A glutamate partway along a helix lies at the centre of the site considered here, on a bacterial DUF4168 domain-containing protein. Further glutamates and two methionines line the same helix, and a second helix contributes small, aromatic and polar side chains. The binder is a nanobody. All structures and binding outcomes come from a model's predictions, not from measurement.

Target sequence: MNILKRVKALILSLIICSTAVMAQNMPMQQIAPADSVSDSELEQFVIIAQELQGIRMELDSMVVAKLEEEGMSTARFQEIMQSKQNPEGEEIELTTKEEETVANMQSFLQQASMSAQKQQMQSIQDSEMSAQRFQSIAQAMQSNKDLAMRMQTMAMEMESK

Starting nanobody: QVQLVESGGGSVQAGGSLRLSCAASGYTRSIRSVAWFRQAPGKGDERVAVIFKSFNTENYADSVKGRFTISQDNAKNTVYLQMNSLKPEDTALYYCASDTAGGGRLTISNWGQGTQVTVSS

Predicted structure:
């Protein structure tokens, strides 16, 4: 995957991660007018969004590490979980060991996800930007490609330092 | 921006213990996880332990589970690997790695030089 595709995936991931956290924990937010977002405010937004992505990536890495410790591949775990989420799909037989691993993973995920959500909310609260303002800018990015390009440029410049 | 220096390797008899240290310097607050890897002669790299610092969670390879313990001392910016009940099969170059982006193995940004552990029967 080339550098441009990685940057686009990073920006999309930041927006998706940020809106998911806010939707789970906050009431509906207004969409910020794109011309109201200064470069300074956009820089703060990028700092926060990168922290939220880092927490999410760390969570994902912990899940992979826990599965390796339990002796289950990520692919097999995904197959099992998809089967549980789609009752019309094919039923998958699990061994007794796999049933234990899935139960362990579900307990682990519940605790780890709660910790990740708490850390993400704390990161926003510790910042100079209000959670409401952060959410409104995140939603503006979904419908305003000029603002999203400004954010992309800002993030690339900050990463090179 | 993060530098890692391992220490504590050496030779021990089977059944013995060693404690490895991974001292971090630079922008250590950016570190999300630290892992210990080992490379035995004729084998590929194996991640033997990892600590996810903000989650305070550790994971171990099956080959060392119950015998090795990863831990951290944030005041000293140091991650430890306590190795007990050592076996000749544990003979390897041990090195630490840090991840600042959160992708774990996929986003390792810094590696130490390694410290040799030799376990004689």
């Amino acid at each position: 995957m080339n550098i441009l595709k990685r940057v686009k995936a990073l920006i999309l991931s930041l927006i998706i991660c940020s809106t998911a956290v806010m939707a789970q924990n906050m009431p509906m937010q207004q969409i910020a007018p794109a011309d109201s977002v200064s470069d300074s405010e956009l820089e703060q937004f990028v700092i926060i969004a990168q922290e939220l992505q880092g927490i999410r990536m760390e969570l994902d890495s912990m899940v992979v590490a826990k599965l390796e410790e339990e002796g289950m591949s990520t692919a097999r775990f995904q197959e099992i979980m998809q089967s549980k989420q789609n009752p019309e799909g094919e039923e998958i037989e699990l061994t007794t060991k796999e049933e234990e691993t899935v139960a362990n993973m579900q307990s682990f995920l519940q605790q780890a996800s709660m910790s990740a959500q708490k850390q993400q909310m704390q990161s926003i609260q510790d910042s100079e930007m209000s959670a409401q303002r952060f959410q409104s800018i995140a939603q503006a990015m979904q419908s305003n490609k000029d603002l999203a390009m400004r954010m992309q440029t800002m993030a690339m410049e900050m990463e090179s330092k | 921006q993060v530098q890692l220096v391992e220490s504590g390797g050496g030779s021990v008899q089977a059944g013995g213990s060693l404690r490895l240290s991974c001292a971090a310097s630079g922008y250590t607050r950016s570190i999300r996880s630290v892992a210990w890897f080992r490379q035995a002669p004729g084998k590929g790299d194996e991640r033997v332990a990892v600590i996810f610092k903000s989650f305070n969670t550790e994971n171990y390879a099956d080959s060392v589970k119950g015998r090795f313990t990863i831990s951290q001392d944030n005041a000293k910016n140091t991650v430890y690997l306590q190795m007990n009940s050592l076996k000749p099969e544990d003979t390897a170059l041990y090195y630490c790695a840090s991840d600042t982006a959160g992708g774990g193995r996929l986003t390792i940004s810094n590696w130490g030089q390694g410290t040799q552990v030799t376990v004689s029967s």

Numbering runs sequentially along each chain, without an antibody scheme. At the outset, the central glutamate, target Glu58, meets all three binding loops: Arg32 in CDR1, Phe52, Ser54 and Phe55 in CDR2, and the backbone of Gly102 in CDR3. The nanobody's framework adds salt bridges from Arg47 to target Glu68 and from Lys65 to target Glu69. Every change is made in the nanobody, and each candidate is built on and compared with the working design, the best found so far.

## Candidate 1: positions 58 and 102

Changing the nanobody's own Glu58 to Pro and Gly102 to Ser is predicted to improve binding, and both enter the working design. Neither new residue makes a steady contact, and position 102 gives up backbone hydrogen bonds to target Glu58 and Ser61. The pose shifts, however: target Glu58 gains hydrogen bonds from the backbones of binder Lys53 and Ser54, and packs against binder Arg32 in place of a salt bridge. This reseating may explain the gain.

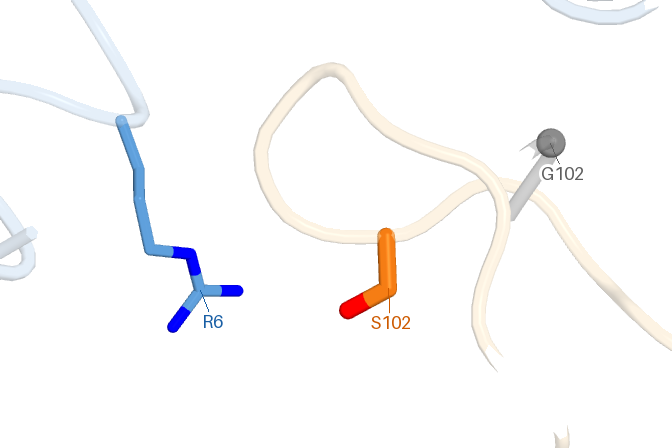
Gly102 to Ser near target Arg6, with the old binder laid onto the new pose, the old side chain gray, the new one orange and target residues blue. In every panel, a dashed line is a polar contact in that particular model; some don't hold up in repeat predictions, and the text doesn't count them.

## Candidate 2: positions 54 and 55

Ser54 to Glu with Phe55 to Trp is predicted to impair binding severely. Ser54 had hydrogen-bonded to target Glu58 and Gln119, while Phe55 lay between the helices against target Ile55, Glu58, Leu59, Met62, Ser115 and Ala116. The variant cannot be placed reliably, so charge repulsion and crowding are only plausible causes.

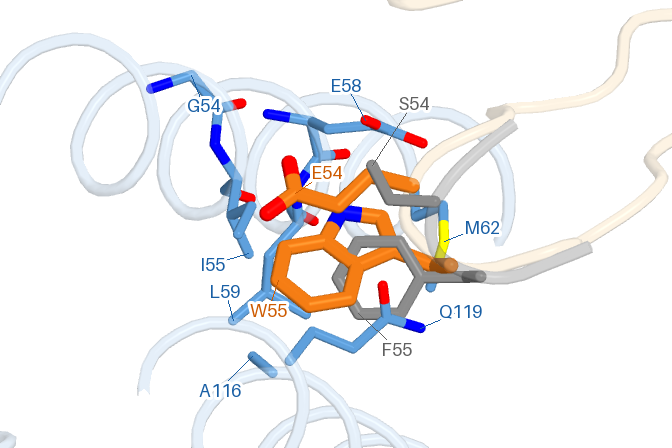
Ser54 to Glu and Phe55 to Trp, overlaid on the earlier pose, near target Glu58, Met62 and Gln119.

## Candidate 3: positions 101 and 103

With Ala101 to Gly and Gly103 to Pro, computed binding goes down. Removing the alanine's methyl group leaves position 101 only grazing target Met57, and binder Arg32 regaining its salt bridge to target Glu58 does not compensate. Position 103 has no lasting contact either way, though proline may constrain the loop.

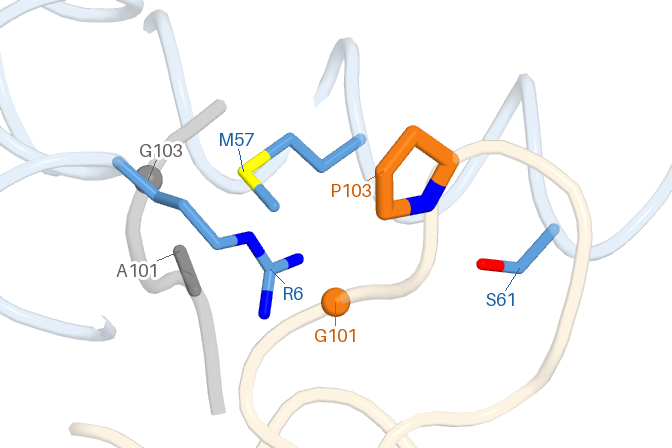
Ala101 to Gly and Gly103 to Pro in the new pose, with target Arg6, Met57 and Ser61.

## Candidate 4: positions 54 and 55

For Ser54 to Gly and Phe55 to Ser, the predicted effect is strongly negative, and no dependable pose emerges. The pair removes both a hydroxyl bonded to target Glu58 and the ring between the helices, probably leaving too little to anchor CDR2.

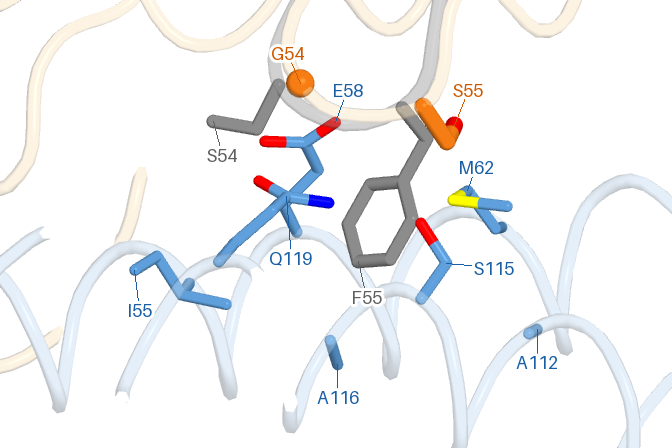
Ser54 to Gly and Phe55 to Ser, with target Glu58, Met62, Ala116 and Gln119.

## Candidate 5: positions 32 and 106

Arg32 to Asp together with Leu106 to Val is predicted to diminish binding greatly. Arg32 had formed a salt bridge with target Glu51, and Leu106 had rested on target Met57. The new pose is uncertain, but aspartate would face an acidic surface, and the shorter valine might not reach the methionine.

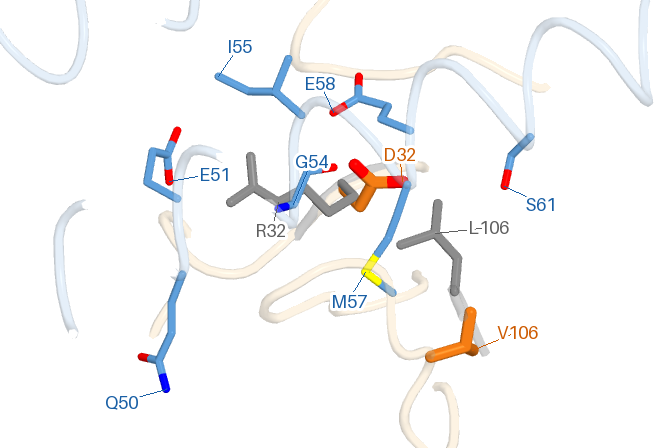
Arg32 to Asp and Leu106 to Val, overlaid on the earlier pose, near target Glu51, Met57 and Glu58.

## Candidate 6: positions 53 and 103

Lys53 to Glu and Gly103 to Phe are predicted to be very harmful as a pair, leaving no trustworthy pose. Lys53 had bonded to target Glu58 through its backbone, and Gly103 had no regular partner. Those contacts do not explain the loss, although added negative charge or loop bulk could.

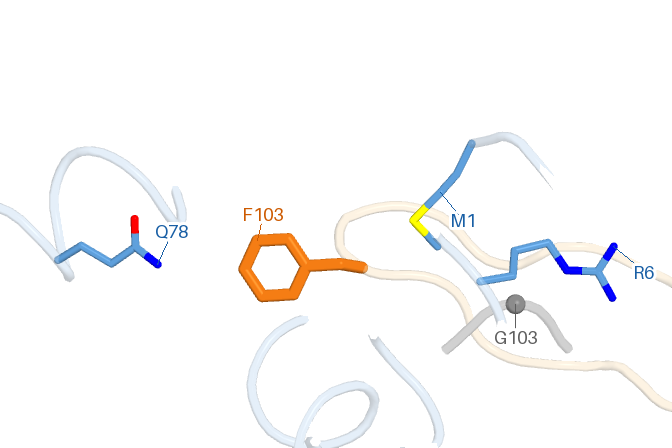
Gly103 to Phe, overlaid on the earlier pose, with target Met1, Arg6 and Gln78.

## Candidate 7: positions 55 and 59

Phe55 to Met with Asn59 to Ser leaves computed binding about level, and neither is kept. Methionine retains the ring's partners except target Ile55, suggesting that a flexible hydrophobic chain can substitute here. Ser59 preserves the hydrogen bonds to target Glu69 and the backbone of target Ala65, but no longer packs against that alanine.

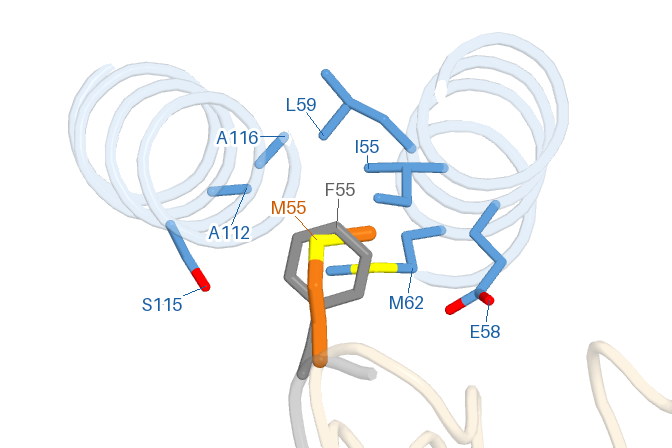
Phe55 to Met among target Ile55, Leu59, Met62 and Ala116.

## Candidate 8: position 102

Ser102 to Asp is predicted to be harmless but brings no gain, so serine stays. The previously unengaged position acquires a salt bridge to target Arg6, and binder Arg32 recovers one to target Glu58. Extra ion pairs need not help, perhaps because pairing charges costs them some contact with water.

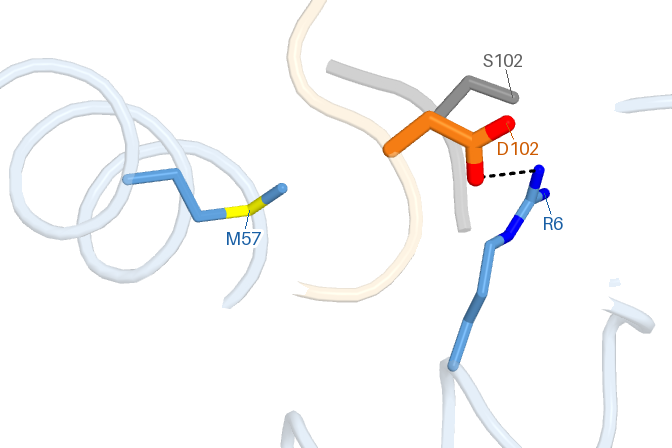
Ser102 to Asp, with target Arg6 and Met57.

## Candidate 9: position 57

Thr57 to Tyr is predicted to boost binding and joins the working design. Threonine touched only target Met62. Tyrosine keeps that contact, reaches target Phe108 on the second helix and hydrogen-bonds to target Glu69. As the sole change, it earns the credit, probably because its ring covers hydrophobic surface beyond threonine's reach.

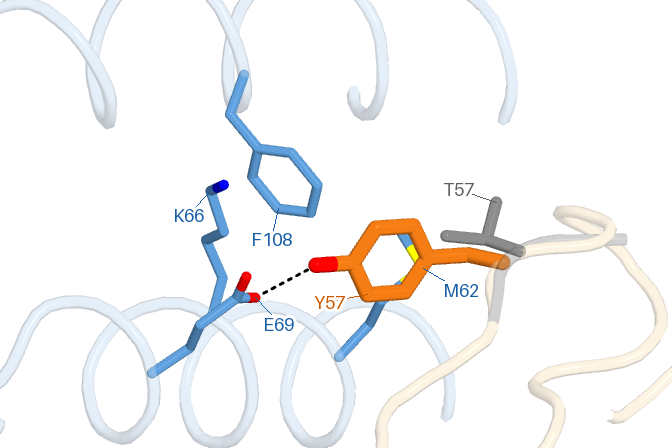
Thr57 to Tyr, with target Met62, Lys66, Glu69 and Phe108.

## Candidate 10: positions 55 and 105

Phe55 to Met, now paired with Arg105 to Lys, is predicted to impair binding. Met55 keeps target Met62 but trades the ring's other partners for target Phe108, Gln111 and Ala112, while binder Arg32 loses its salt bridge to target Glu51. Position 105 merely brushes target Met57 before and after. Methionine, tolerated earlier, may hold its place less reliably beside binder Tyr57, though the lysine could also contribute.

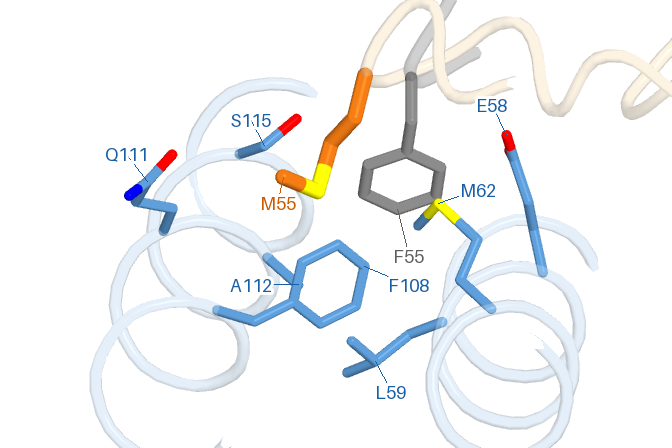
Phe55 to Met, with target Met62, Phe108, Gln111 and Ala112.

## Candidate 11: positions 57 and 106

After Tyr57 to Ile and Leu106 to Gly, computed binding goes down sharply. Isoleucine still meets target Met62 but reaches neither target Phe108 nor Glu69, and glycine gives up the packing on target Met57. Two separate patches lose contact at once, so the cost cannot be divided between them.

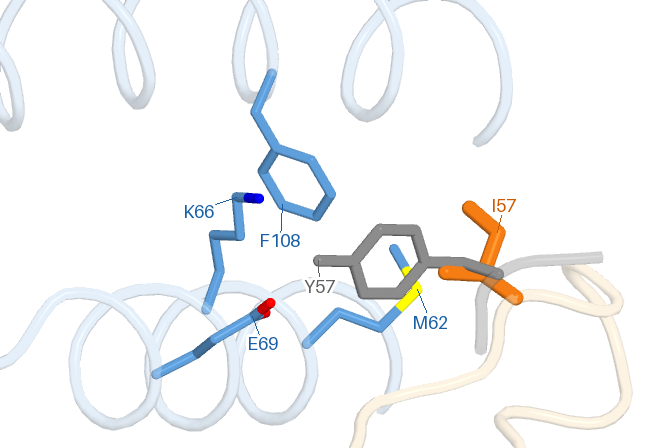
Tyr57 to Ile, with target Met62, Glu69 and Phe108.

## Candidate 12: positions 32 and 106

Arg32 to Thr with Leu106 to Phe has a strongly negative predicted effect, and the complex cannot be modelled with confidence. Threonine cannot reproduce the arginine's salt bridges to target Glu51 and Glu58, and a rigid ring may fit target Met57 less well than leucine does.

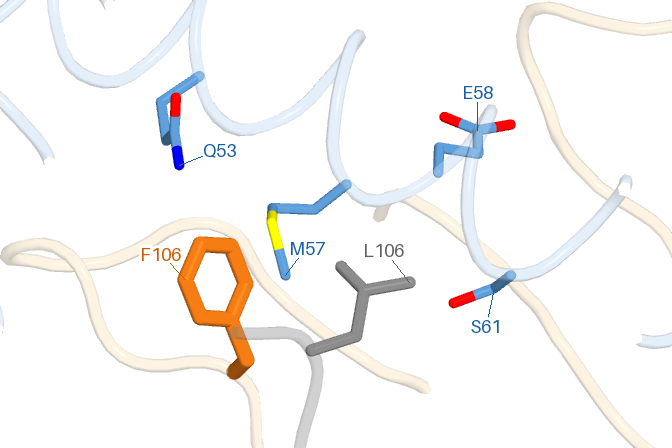
Leu106 to Phe, overlaid on the earlier pose, near target Gln53, Met57 and Glu58.

## Candidate 13: position 54

Ser54 to His makes little difference to predicted binding and is not carried forward. Histidine maintains the serine's hydrogen bonds to target Glu58 and Gln119 and adds packing against the glutamate. The position seems able to accept a larger side chain that still donates a hydrogen bond.

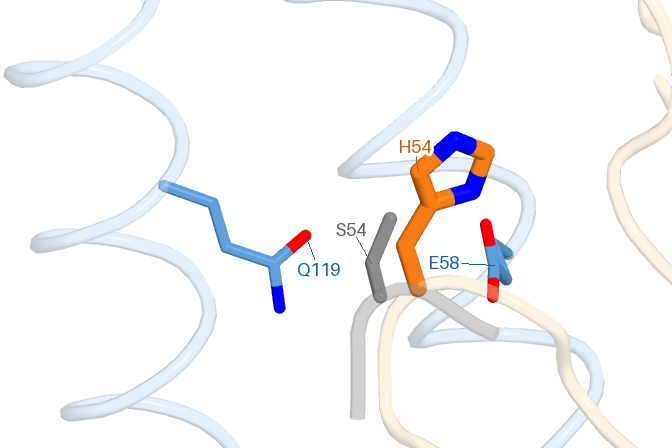
Ser54 to His, with target Glu58 and Gln119.

## Candidate 14: positions 30 and 108

Ser30 to Asn and Ile108 to Leu are together predicted to be helpful, and the working design takes both. Neither position touches the target consistently, before or after, so the contacts offer no explanation. An indirect effect on the shape of CDR1 or CDR3 is possible.

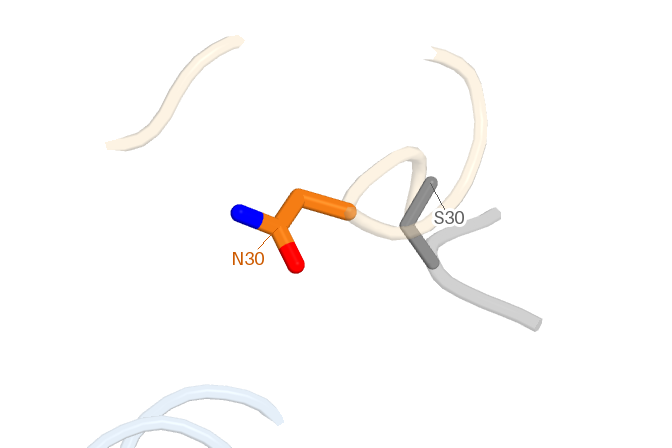
Ser30 to Asn, with no target residue near enough to draw.

## Candidate 15: positions 32 and 54

Combining Arg32 to Thr with Ser54 to Thr is predicted to diminish binding markedly. Thr32 still touches target Glu58, but the salt bridges to it and to target Glu51 vanish. Thr54 stays bonded to target Glu58 while only packing against target Gln119, and binder Asn59 loses its hydrogen bond to target Glu69. The missing positive charge is a likely cause, consistent with the other replacements of Arg32.

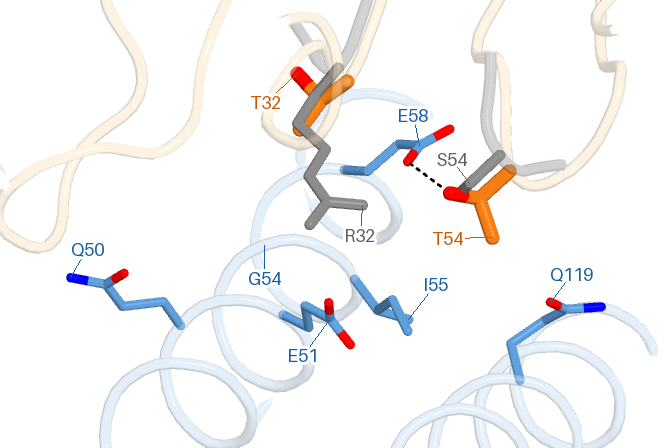
Arg32 to Thr and Ser54 to Thr, with target Glu51, Glu58 and Gln119.

## Candidate 16: positions 52 and 54

With Phe52 to Val and Ser54 to His, computed binding falls steeply. Valine retains target Glu58 and Met62 but loses the ring's contacts with target Ser61 and Ala65, while His54 leaves target Gln119 for target Glu51 and Ile55. Binder Lys65 loses its salt bridge to target Glu69, and new contacts from binder Tyr27 do not make up the deficit. Since histidine alone was tolerated, the missing ring is the likelier cause.

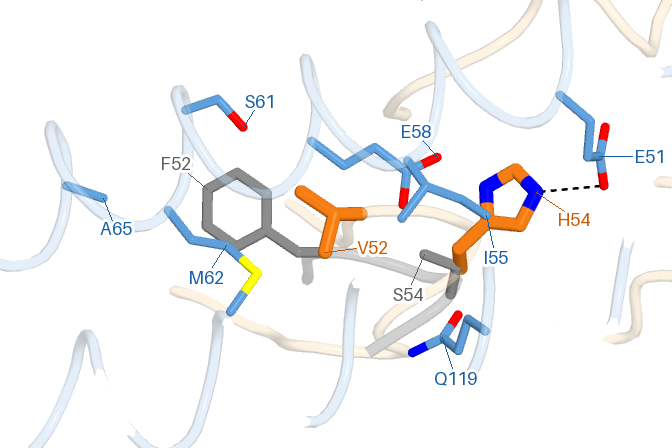
Phe52 to Val and Ser54 to His, with target Glu51, Glu58, Met62 and Ala65.

## Candidate 17: positions 52 and 54

Phe52 to Arg alongside Ser54 to Asp is predicted to be highly harmful, and no reliable arrangement is found. Arginine would bring a charge where the ring covered target Met62 and Ala65. Aspartate would replace a hydrogen-bond donor beside target Glu58 with a group likely to repel it.

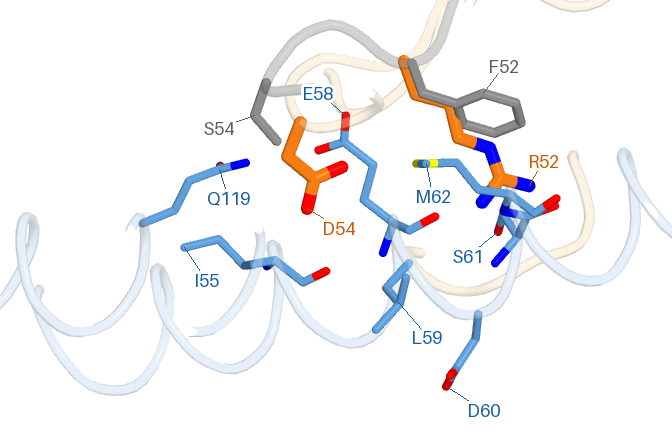
Phe52 to Arg and Ser54 to Asp, overlaid on the earlier pose, near target Glu58, Met62 and Gln119.

## Candidate 18: positions 53 and 55

Lys53 to Arg with Phe55 to Met is predicted to impair binding greatly. Position 53 loses its backbone hydrogen bond to target Glu58, and Met55 retains only target Met62. Binder Ser54 and Asn59 also lose their bonds to target Gln119 and Glu69, respectively. Two conservative changes thus appear to loosen much of CDR2.

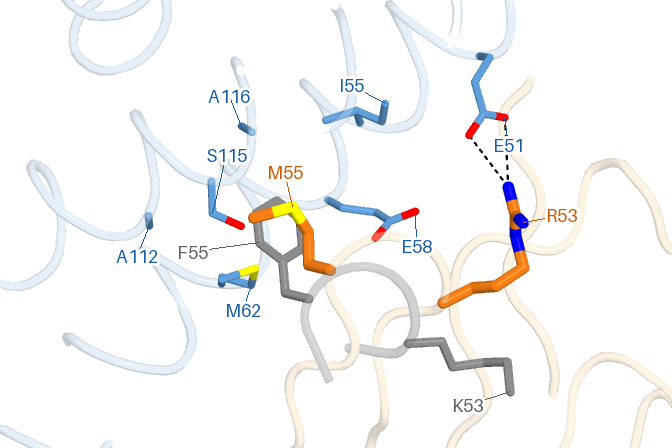
Lys53 to Arg and Phe55 to Met, with target Glu58, Met62 and Ala116.

## What the predictions favor

The best design overall is candidate 14, with far better predicted binding than the starting nanobody. It carries Ser30 to Asn, Thr57 to Tyr, Glu58 to Pro, Gly102 to Ser and Ile108 to Leu.

Final sequence: QVQLVESGGGSVQAGGSLRLSCAASGYTRNIRSVAWFRQAPGKGDERVAVIFKSFNYPNYADSVKGRFTISQDNAKNTVYLQMNSLKPEDTALYYCASDTASGGRLTLSNWGQGTQVTVSS

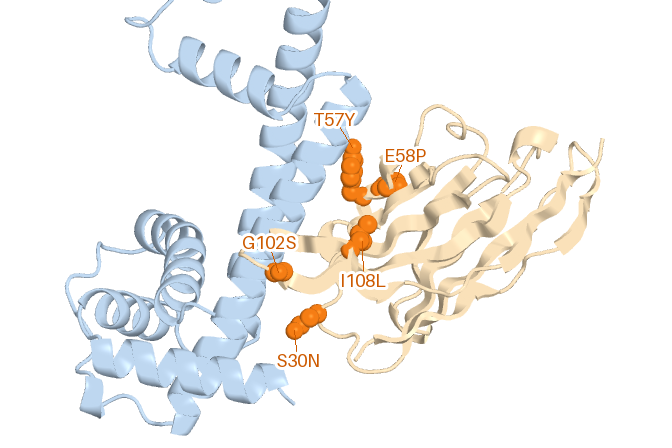
The final complex, with the target pale blue, the binder pale orange and side chains that differ from the start as orange spheres.

The predictions favor a binder that meets the target's glutamates with positive charges and hydrogen-bond donors. Binder Arg32 pairs with target Glu51 and Glu58, and the latter also accepts bonds from binder Ser54 and the backbone of binder Lys53. Farther along the helix, binder Arg47, Asn59 and Lys65 engage target Glu68 and Glu69.

Around target Met62, the preference is for aromatic side chains: binder Phe52 along the first helix, Phe55 between the helices and Tyr57 extending to target Phe108. Binder Leu106 supplies aliphatic cover for target Met57. On the binder, histidine can serve at position 54, whereas methionine at 55 is an unreliable substitute.

The predictions argue against acidic residues at binder positions 32, 53 and 54, against removing the charge of Arg32, and against shrinking the hydrophobic anchors. These cautions rest on paired changes, so they are firmer as a pattern than for any single residue.